# Fitting a minibinder to an anti-sigma factor antagonist

The binder covers a surface of loops and short stretches of helix, where exposed hydrophobic side chains lie among serines and acidic residues. This surface belongs to an anti-sigma factor antagonist from Candidatus Schekmanbacteria, possibly a single domain of that protein. All structures and outcomes here are computed, and none has been checked by experiment.

Target sequence: MEELNKIKKSKQGIFSIVSVSDAIVEDVASEFQKAVSESLERGEVKIILDLTSVPFISSKGLEILLEMHKESQKKGGGIKIASPSEICVDIFYATHLANSLEIYSDIESARRSFL

Starting binder, 94 residues: SMRGLLILGLDFVYTSKVISKKKKEELKKGFYSLRAEVRREPPKEKHYEEAKKLYRELLNILKKYDKKQFDELKKRAIEVLPSFEDFINEVDNN

Folding the sequences together gives this model.
């Protein structure tokens, strides 16, 4: 039925939580971009990216993530990272995206950082 | 760095359109296993040899089936770990 959608969105107060359930590569990265763009169009600019189930993020996925973060910031929000895997943390540091992105161990910590 | 080299290899395996699903899983397993080892201790000669083994397999597939990605991986691997250049040139020339 729905074997395609790797992105789940939910709302907690003023925050939009975007959960990804597969590696953020090509098609999944495009679905992520679409999901964030839709949230931004609705004025939902404070976004928590839940990486609990994400085993890897590619260079293209990182490009898209940074682009969406910047678009969100232009609208007064931003994307904060929650629950990244060990390798995703390494990727964020090795590519220096940790200088641009706030990374939290869980969704609750990320949510509190917006308050 | 060795960790950077392993992440780069995984990036190419995950994104490849010419590597079979079975071979992708084998290469991912190899890269993840080696990464786990070099997180527990500083890289030793055995770890560099294993990295070369994984990279030779990956590069040979790309050389045969996706020359554009082969050239890109060579370039970026040398940027990430310059000491890998002699090995990369060996694979390239064969």
């Amino acid at each position: 039925m729905e074997e395609l959608n790797k992105i789940k969105k939910s709302k907690q107060g003023i925050f939009s939580i975007v959960s990804v359930s597969d590696a953020i590569v090509e098609d999944v990265a495009s679905e992520f971009q679409k999901a964030v763009s839709e949230s931004l169009e609705r004025g939902e600019v404070k976004i928590i990216l839940d990486l609990t189930s994400v085993p890897f993020i590619s260079s293209k996925g990182l490009e898209i993530l940074l682009e969406m973060h910047k678009e969100s910031q232009k609208k007064g929000g931003g994307i904060k990272i929650a629950s990244p895997s060990e390798i995703c943390v390494d990727i964020f540091y090795a590519t220096h995206l940790a200088n641009s992105l706030e990374i939290y161990s869980d969704i609750e910590s990320a949510r509190r950082s917006f308050l | 760095s060795m960790r950077g080299l392993l992440i780069l290899g995984l990036d190419f395996v995950y994104t490849s359109k010419v590597i079979s699903k079975k071979k992708k899983e084998e290469l991912k397993k190899g890269f993840y296993s080696l990464r786990a080892e070099v997180r527990r201790e500083p890289p030793k000669e055995k770890h560099y040899e294993e990295a070369k083994k994984l990279y030779r397999e990956l590069l040979n597939i790309l050389k045969k089936y996706d020359k554009k990605q082969f050239d890109e991986l060579k370039k970026r691997a040398i940027e990430v770990l310059p000491s890998f250049e002699d090995f990369i040139n060996e694979v390239d020339n064969n």

The binder's first helix crosses the target's Phe56 and Ser59, while its second faces the target's Glu86, Ile87 and Asp90. Each step makes one or more replacements in the parent sequence, meaning the best design so far, and is judged against it.

## The acidic helix and the Phe56 loop

Q: In step 1, is predicted binding to the target enhanced by R35H, in the binder's second helix?

A: Yes, it is enhanced. Arg35 forms salt bridges with the target's Glu86 and Asp90 and rests against Ile87. His35 keeps the Ile87 contact and hydrogen-bonds to Asp90. The binder's Ile7 and Arg39 gain close contact with Asp90, while its Thr15 leaves the target's Val25 and its Arg76 loses a hydrogen bond to Ser59. Giving up salt bridges is not an obvious gain, but the compact ring may let the helices settle closer around Asp90. R35H joins the parent sequence.

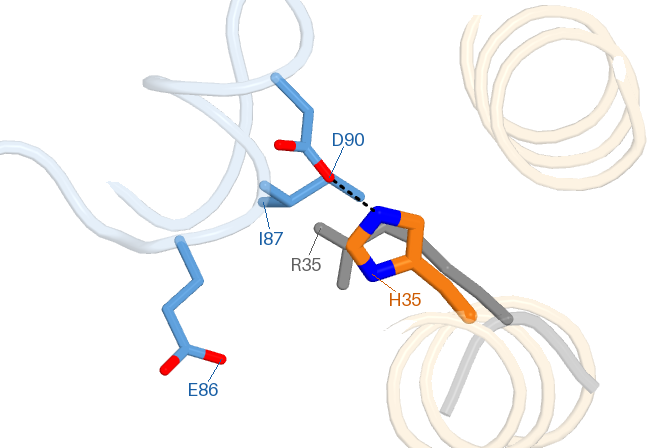
R35H beside the target's Glu86, Ile87 and Asp90, with the old side chain in gray, the new one in orange and target residues in blue. In every panel, a dashed line is a polar contact in that particular model; the description keeps to bonds found in a majority of the models.

Q: In step 2, does L10D, in the first helix, enhance the binder's modelled binding?

A: No, it reduces it greatly. Leu10 lies against the target's Phe56, and with Asp10 the binder cannot be placed reliably at all. Burying a carboxylate beside an aromatic ring probably costs it water without supplying a polar partner. Leu10 stays.

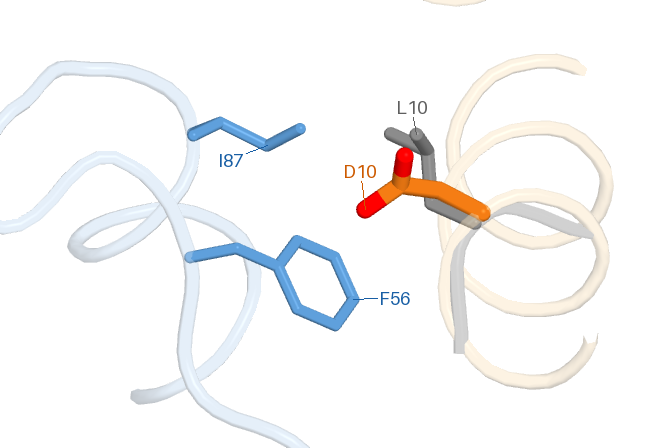
L10D laid onto the earlier design's pose, with the target's Phe56 and Ile87.

Q: In step 3, can the L10I variant be expected to out-bind the parent sequence?

A: No, it falls short. Ile10 still meets the target's Phe56, but the binder's Tyr32 loses its hydrogen bond to the backbone of Pro55. Isoleucine is as hydrophobic as leucine but branches nearer the main chain, so shape seems to matter here along with polarity. Leucine is kept.

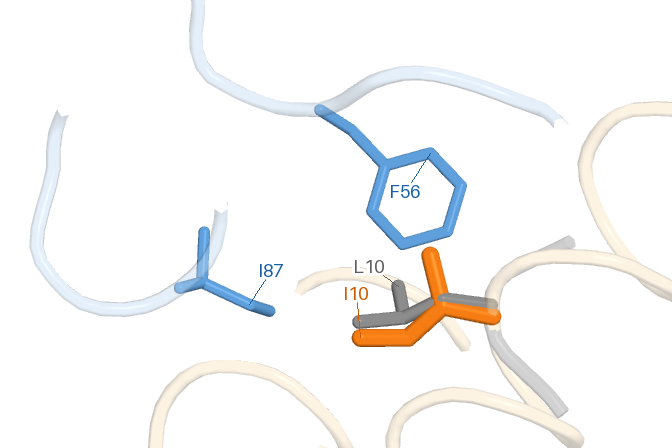
L10I with the target's Phe56 and Ile87.

Q: In step 4, would you say that D11E, in the first helix, improves predicted affinity?

A: Yes, it improves. Asp11 touches the target's Phe56 and hydrogen-bonds to both the side chain and the backbone of Ser59. Glu11 preserves all of this and also fits against Ser58 and Ser59. The extra methylene probably lets the carboxylate reach its partners while covering more surface. D11E is carried forward.

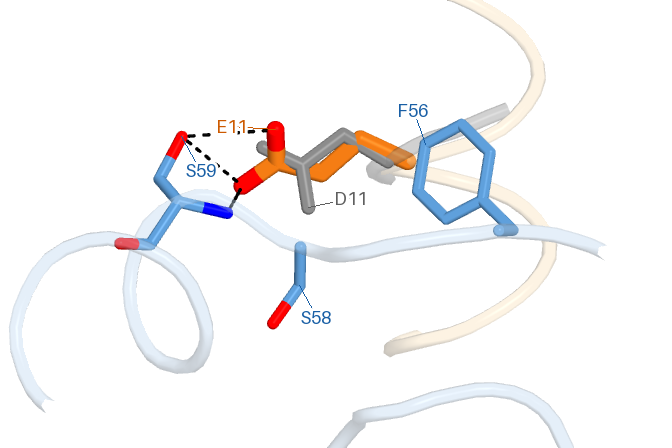
D11E with the target's Phe56, Ser58 and Ser59.

Q: In step 5, is computed binding enhanced by R39F, in the second helix?

A: No, it is diminished. Arg39 lies along the target's Glu86 and Asp90 and forms salt bridges with both. Phe39 touches the same residues but cannot pair with their charges, which likely explains the loss. Arg39 remains.

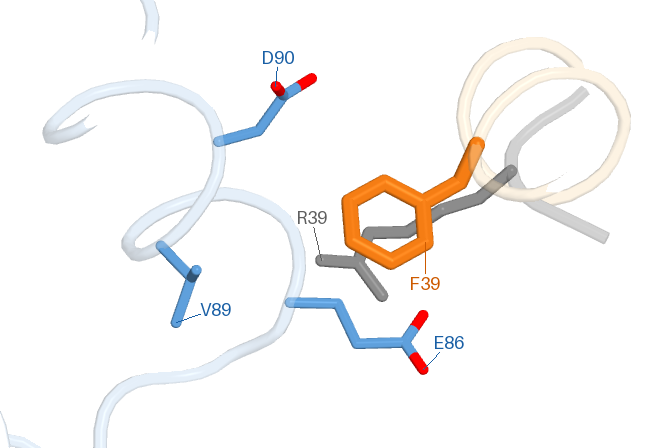
R39F with the target's Glu86, Val89 and Asp90.

Q: In step 6, do R3A and I7V, both in the first helix, enhance predicted binding?

A: No, they reduce it. Arg3 forms a salt bridge with the target's Asp90, whereas Ala3 makes no lasting contact. Ile7 touches the target's Phe56, Asp90 and Ile91, and the smaller Val7 exchanges Asp90 for Ile87. Both replacements withdraw from Asp90, but their effects cannot be separated. Neither is kept.

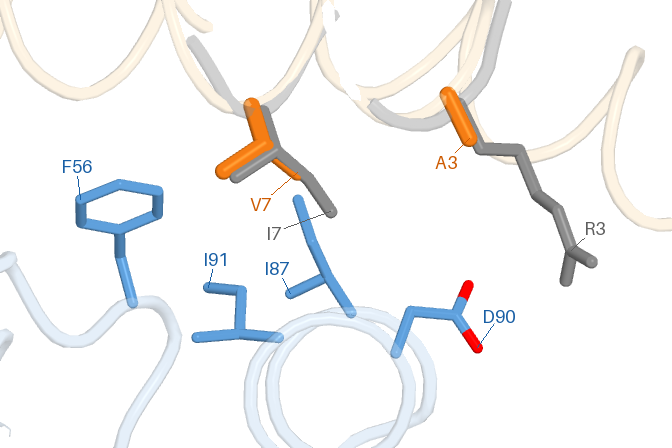
I7V and R3A with the target's Phe56, Ile87, Asp90 and Ile91.

Q: In step 7, can a variant with H35F and R39E, both in the second helix, out-bind the parent sequence in the model?

A: No, it falls far short, and no dependable arrangement of the complex emerges. Phenylalanine cannot make the hydrogen bond that His35 makes to the target's Asp90. Glutamate puts a negative charge where Arg39 pairs with Glu86 and Asp90. Lost bonding and repulsion are both plausible causes, and the pair is discarded.

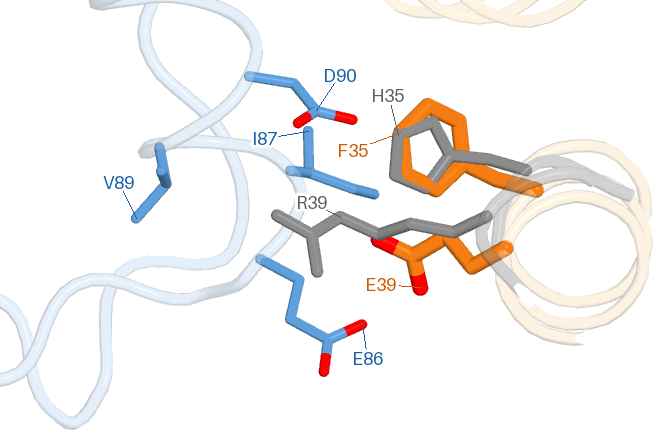
R39E and H35F with the target's Glu86, Ile87, Val89 and Asp90.

## The hydrophobic patch and the binder's periphery

Q: In step 8, could you tell me whether F84M, in the fifth helix, improves predicted affinity?

A: No, it holds about steady. Neither Phe84 nor Met84 keeps up any contact with the target, so this exchange of hydrophobic side chains probably leaves the interface undisturbed. The parent sequence stands.

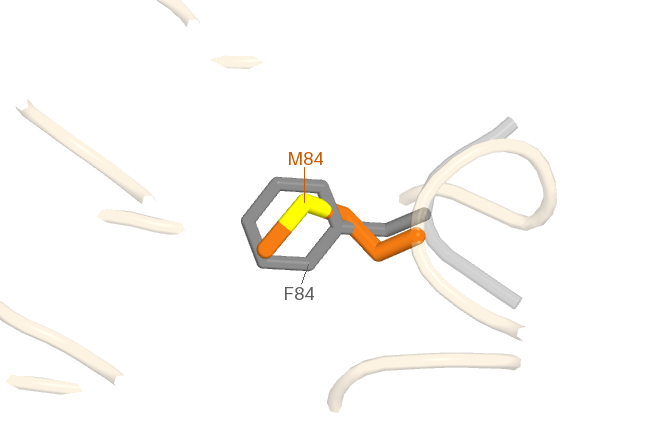
F84M, with no target residue near enough to be drawn.

Q: In step 9, is modelled binding enhanced by I7W, in the first helix?

A: No, it is greatly diminished. Like Ile7, Trp7 touches the target's Asp90 and Ile91, but it leaves Phe56 and reaches Ile87 and Ala94. Meanwhile the binder's Arg3 sits less closely against Asp90, and its Glu11 and Tyr32 lose their hydrogen bonds to the backbones of Ser59 and Pro55, respectively. The indole seems too bulky, gaining local contact at the expense of the wider fit. Ile7 stays.

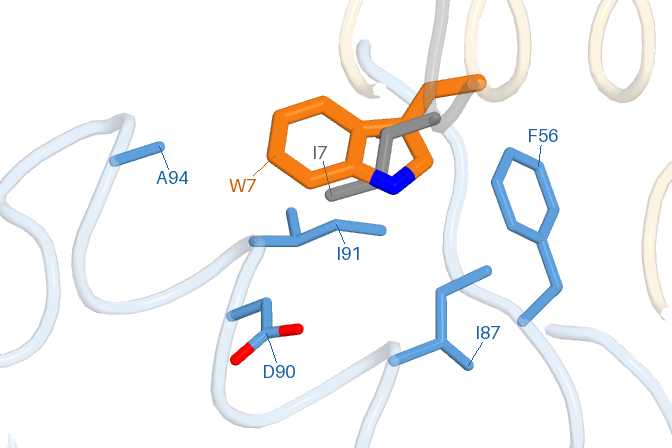
I7W with the target's Phe56, Ile87, Asp90, Ile91 and Ala94.

Q: In step 10, does Y14V, further along the first helix, enhance computed binding?

A: No, it reduces it sharply. Tyr14 spans the target's Ala23, Val25 and Phe56. Val14 keeps Val25 and Phe56 but misses Ala23, and the binder's Tyr32 loses its bond to the Pro55 backbone. A broad ring probably covers these neighboring loops as a short side chain cannot. Tyr14 is retained.

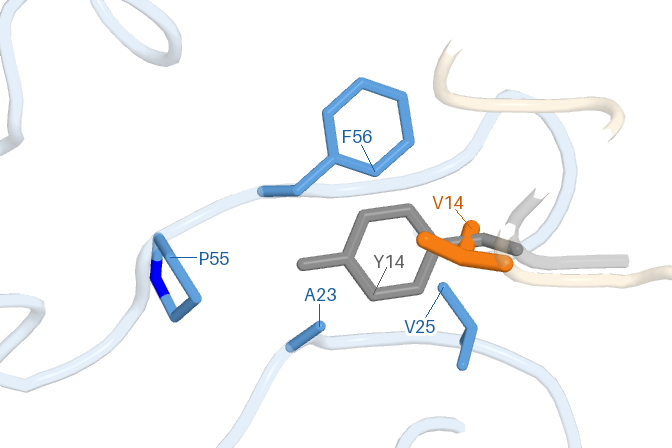
Y14V with the target's Ala23, Val25, Pro55 and Phe56.

Q: In step 11, can the R76L variant, altered in the fourth helix, be expected to out-bind the parent sequence?

A: No, it roughly ties. Since step 1, Arg76 has only grazed the target's Ser59, and Leu76 has no persistent contact. There appears to be little to lose here, and the replacement is not adopted.

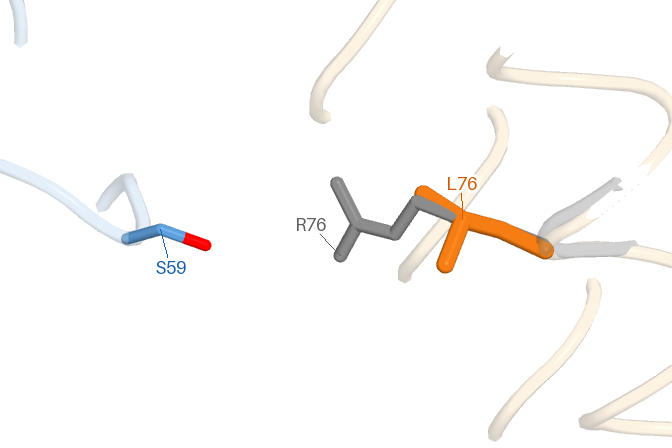
R76L with the target's Ser59.

Q: In step 12, would you say that D71E, also in the fourth helix, improves predicted affinity?

A: No, it is essentially level. Neither Asp71 nor Glu71 engages the target consistently. The same lengthening helps at binder position 11, but here the carboxylate has no target partner. Asp71 stays.

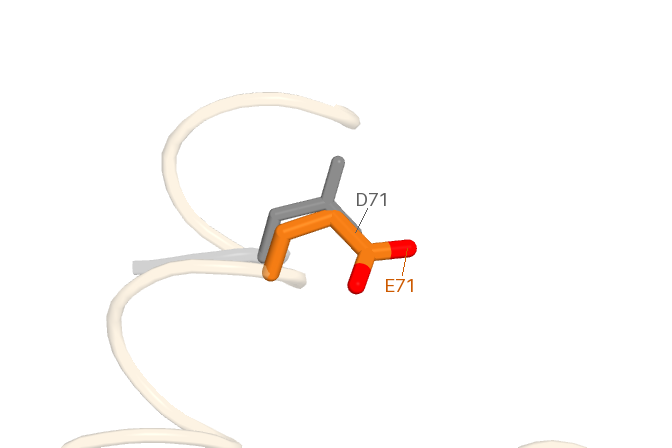
D71E, with no target residue within drawing range.

Q: In step 13, is computed binding enhanced by I7Y in the first helix together with Y32A in the second?

A: No, it is diminished. Tyr7 keeps the target's Asp90 and Ile91 but loses Phe56. Tyr32 rests against the target's Pro55 and Ile87 and bonds to the Pro55 backbone, whereas Ala32 only brushes Ile87. The binder's Thr15 gains contact with Glu26 and its His35 with Glu86, while its Arg3 fits less closely against Asp90. Crowding at position 7, a gap at position 32, or both could be responsible. Neither replacement is kept.

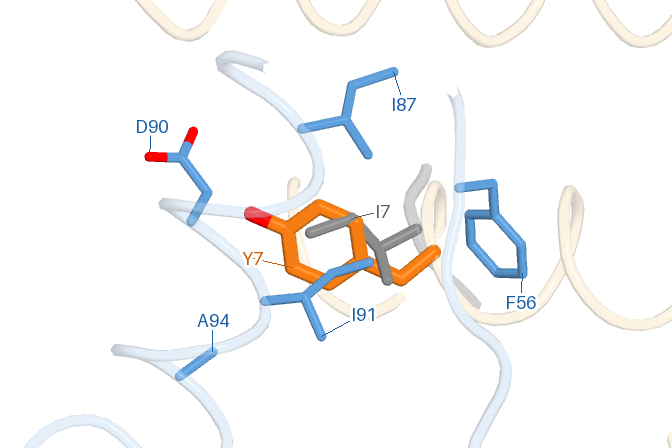
I7Y with the target's Phe56, Ile87, Asp90, Ile91 and Ala94.

Q: In step 14, does I7W combined with R39Y enhance predicted binding?

A: No, the pair reduces it greatly. Trp7 again trades the target's Phe56 for Ile87 and Ala94. Tyr39 touches Glu86 and Asp90 without arginine's salt bridges, and the binder's Thr15 picks up the target's Glu26. I7W alone already causes a large drop, so the share due to R39Y is unclear. The parent sequence is unchanged.

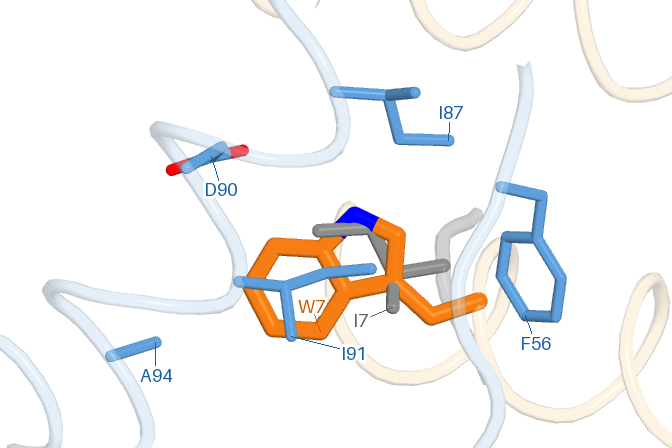
I7W with the target's Phe56, Ile87, Asp90, Ile91 and Ala94.

## The serines, Pro55 and the acidic pair

Q: In step 15, can a variant with R3N and E11L, both in the first helix, out-bind the parent sequence in the model?

A: No, it falls far short. Asn3 offers the target's Asp90 a hydrogen bond in place of a salt bridge. Leu11 still touches Phe56 and Ser58 but loses Glu11's bonds to Ser59. The binder's Leu10 gains the target's Ile87 and its His35 gains Glu86, while its Tyr14 loses Val25. Leaving Ser59 without this partner is a plausible cause, though the pair does not isolate it. Both replacements are dropped.

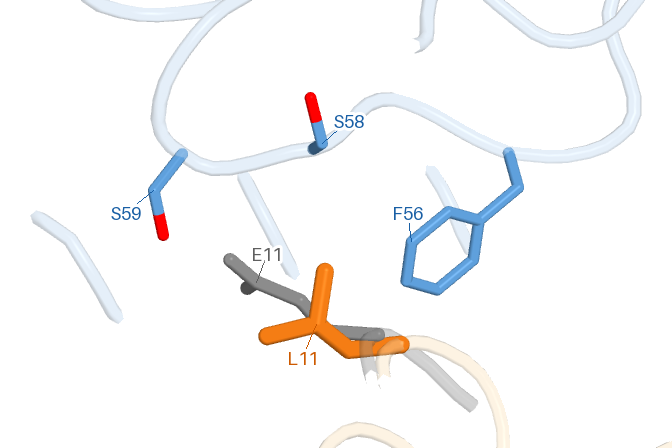
E11L with the target's Phe56, Ser58 and Ser59.

Q: In step 16, could you tell me whether E11F alone improves predicted affinity?

A: No, it drops steeply. Phe11, like Leu11, touches the target's Phe56 and Ser58 but cannot hydrogen-bond to Ser59. With no other replacement involved, this strongly suggests that the position needs a hydrogen-bond acceptor and that hydrophobic contact is no substitute. Glu11 stays.

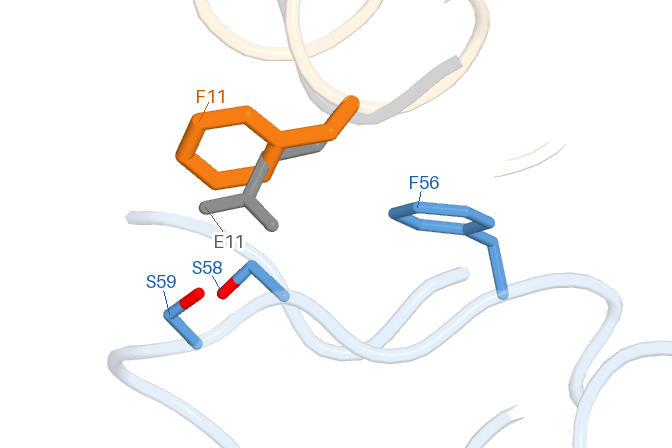
E11F with the target's Phe56, Ser58 and Ser59.

Q: In step 17, is modelled binding enhanced by R3T in the first helix together with Y32F in the second?

A: Yes, it is enhanced. Thr3 stays against the target's Asp90 without Arg3's salt bridge. Phe32 keeps the ring against Pro55 and Ile87 but lacks the hydroxyl that bonds to the Pro55 backbone. The binder's His35 gains the target's Glu86, and its Ile7 loses Phe56. These contacts do not clearly explain the gain, and neither replacement can take the credit alone. Both polar bonds appear dispensable in this combination, so losing the Pro55 bond may be only a symptom of poor fit in earlier steps. R3T and Y32F enter the parent sequence.

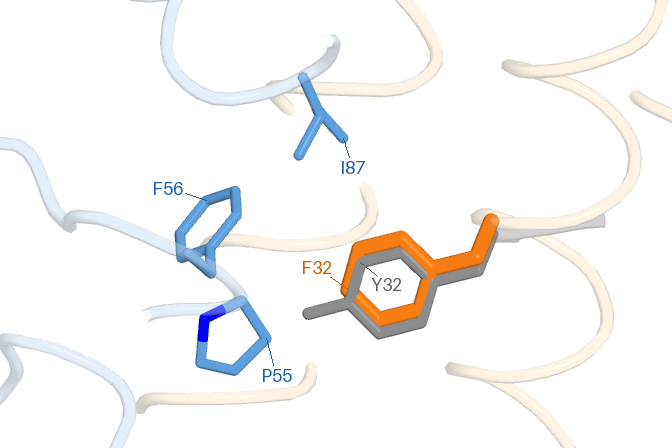
Y32F with the target's Pro55, Phe56 and Ile87.

Q: In step 18, does R39A, in the second helix, enhance computed binding?

A: No, it reduces it. Ala39 scarcely reaches the target's Glu86, and Arg39's salt bridges to Glu86 and Asp90 disappear. Since both a large and a small neutral residue do worse here, positive charge is probably what counts. Arg39 is kept.

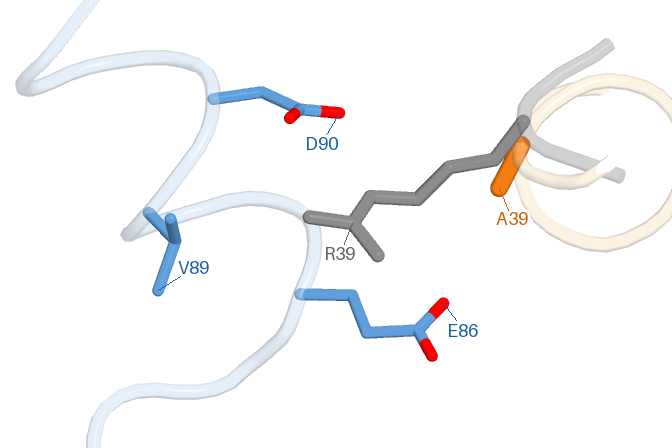
R39A with the target's Glu86, Val89 and Asp90.

Q: In step 19, can a variant with E11R and R39E be expected to out-bind the parent sequence?

A: No, it falls far short, and the binder takes a different pose. Arg11 abandons Glu11's site and touches the target's Pro55. Glu39, away from Glu86 and Asp90, hydrogen-bonds to the target's Ser58 and Ser59 and to the backbone of Ser59 and Lys60. The serine site thus gets a carboxylate again, suggesting that it favors one, but the original arrangement is lost. Neither replacement is adopted.

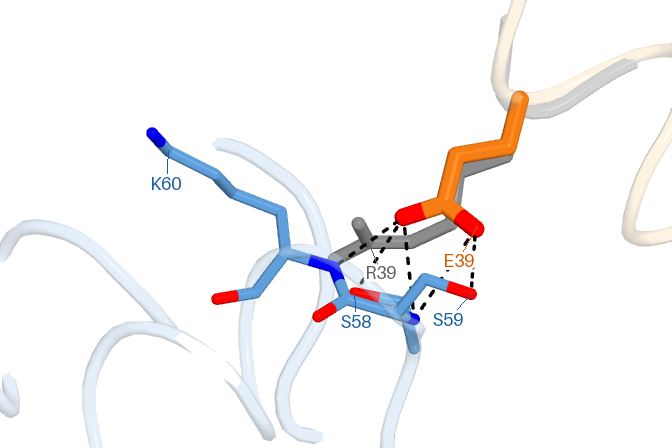
R39E with the target's Ser58, Ser59 and Lys60, the old binder laid onto the new pose.

## What this target wants from a binder

The best design comes from step 17 and carries R3T, D11E, Y32F and R35H. Its interface is modelled with confidence, and its predicted binding is far better than that of the starting design.

Final binder: SMTGLLILGLEFVYTSKVISKKKKEELKKGFFSLHAEVRREPPKEKHYEEAKKLYRELLNILKKYDKKQFDELKKRAIEVLPSFEDFINEVDNN

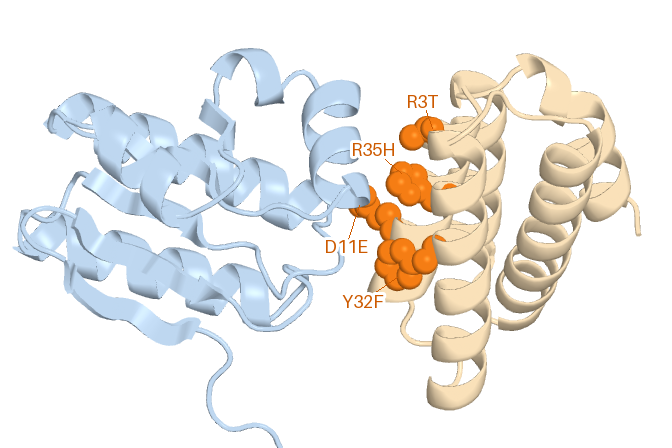
The whole final complex, with the target in pale blue, the binder in pale orange and side chains that differ from the start as orange spheres.

The predictions favor a well-fitted hydrophobic center. In the binder, Leu10 meets the target's Phe56, Tyr14 spans Ala23, Val25 and Phe56, and the medium-sized Ile7 lies against Ile87, Asp90 and Ile91. An aromatic ring at binder position 32 covers the target's Pro55 and Ile87.

Around that center, they favor a carboxylate at binder position 11 for the target's Ser59, with glutamate ahead of aspartate. Facing the target's Glu86 and Asp90, they favor arginine at position 39 and histidine over arginine at 35. Threonine serves at position 3, though it is tested only alongside Phe32. The binder's Lys17 pairs with the target's Glu26 but is never varied, and the replacements at binder positions 71, 76 and 84 make little difference.

The predictions argue against tryptophan at binder position 7, aspartate or isoleucine at 10, a hydrophobic residue at 11, a short side chain at 14, and giving up the positive charge at 39.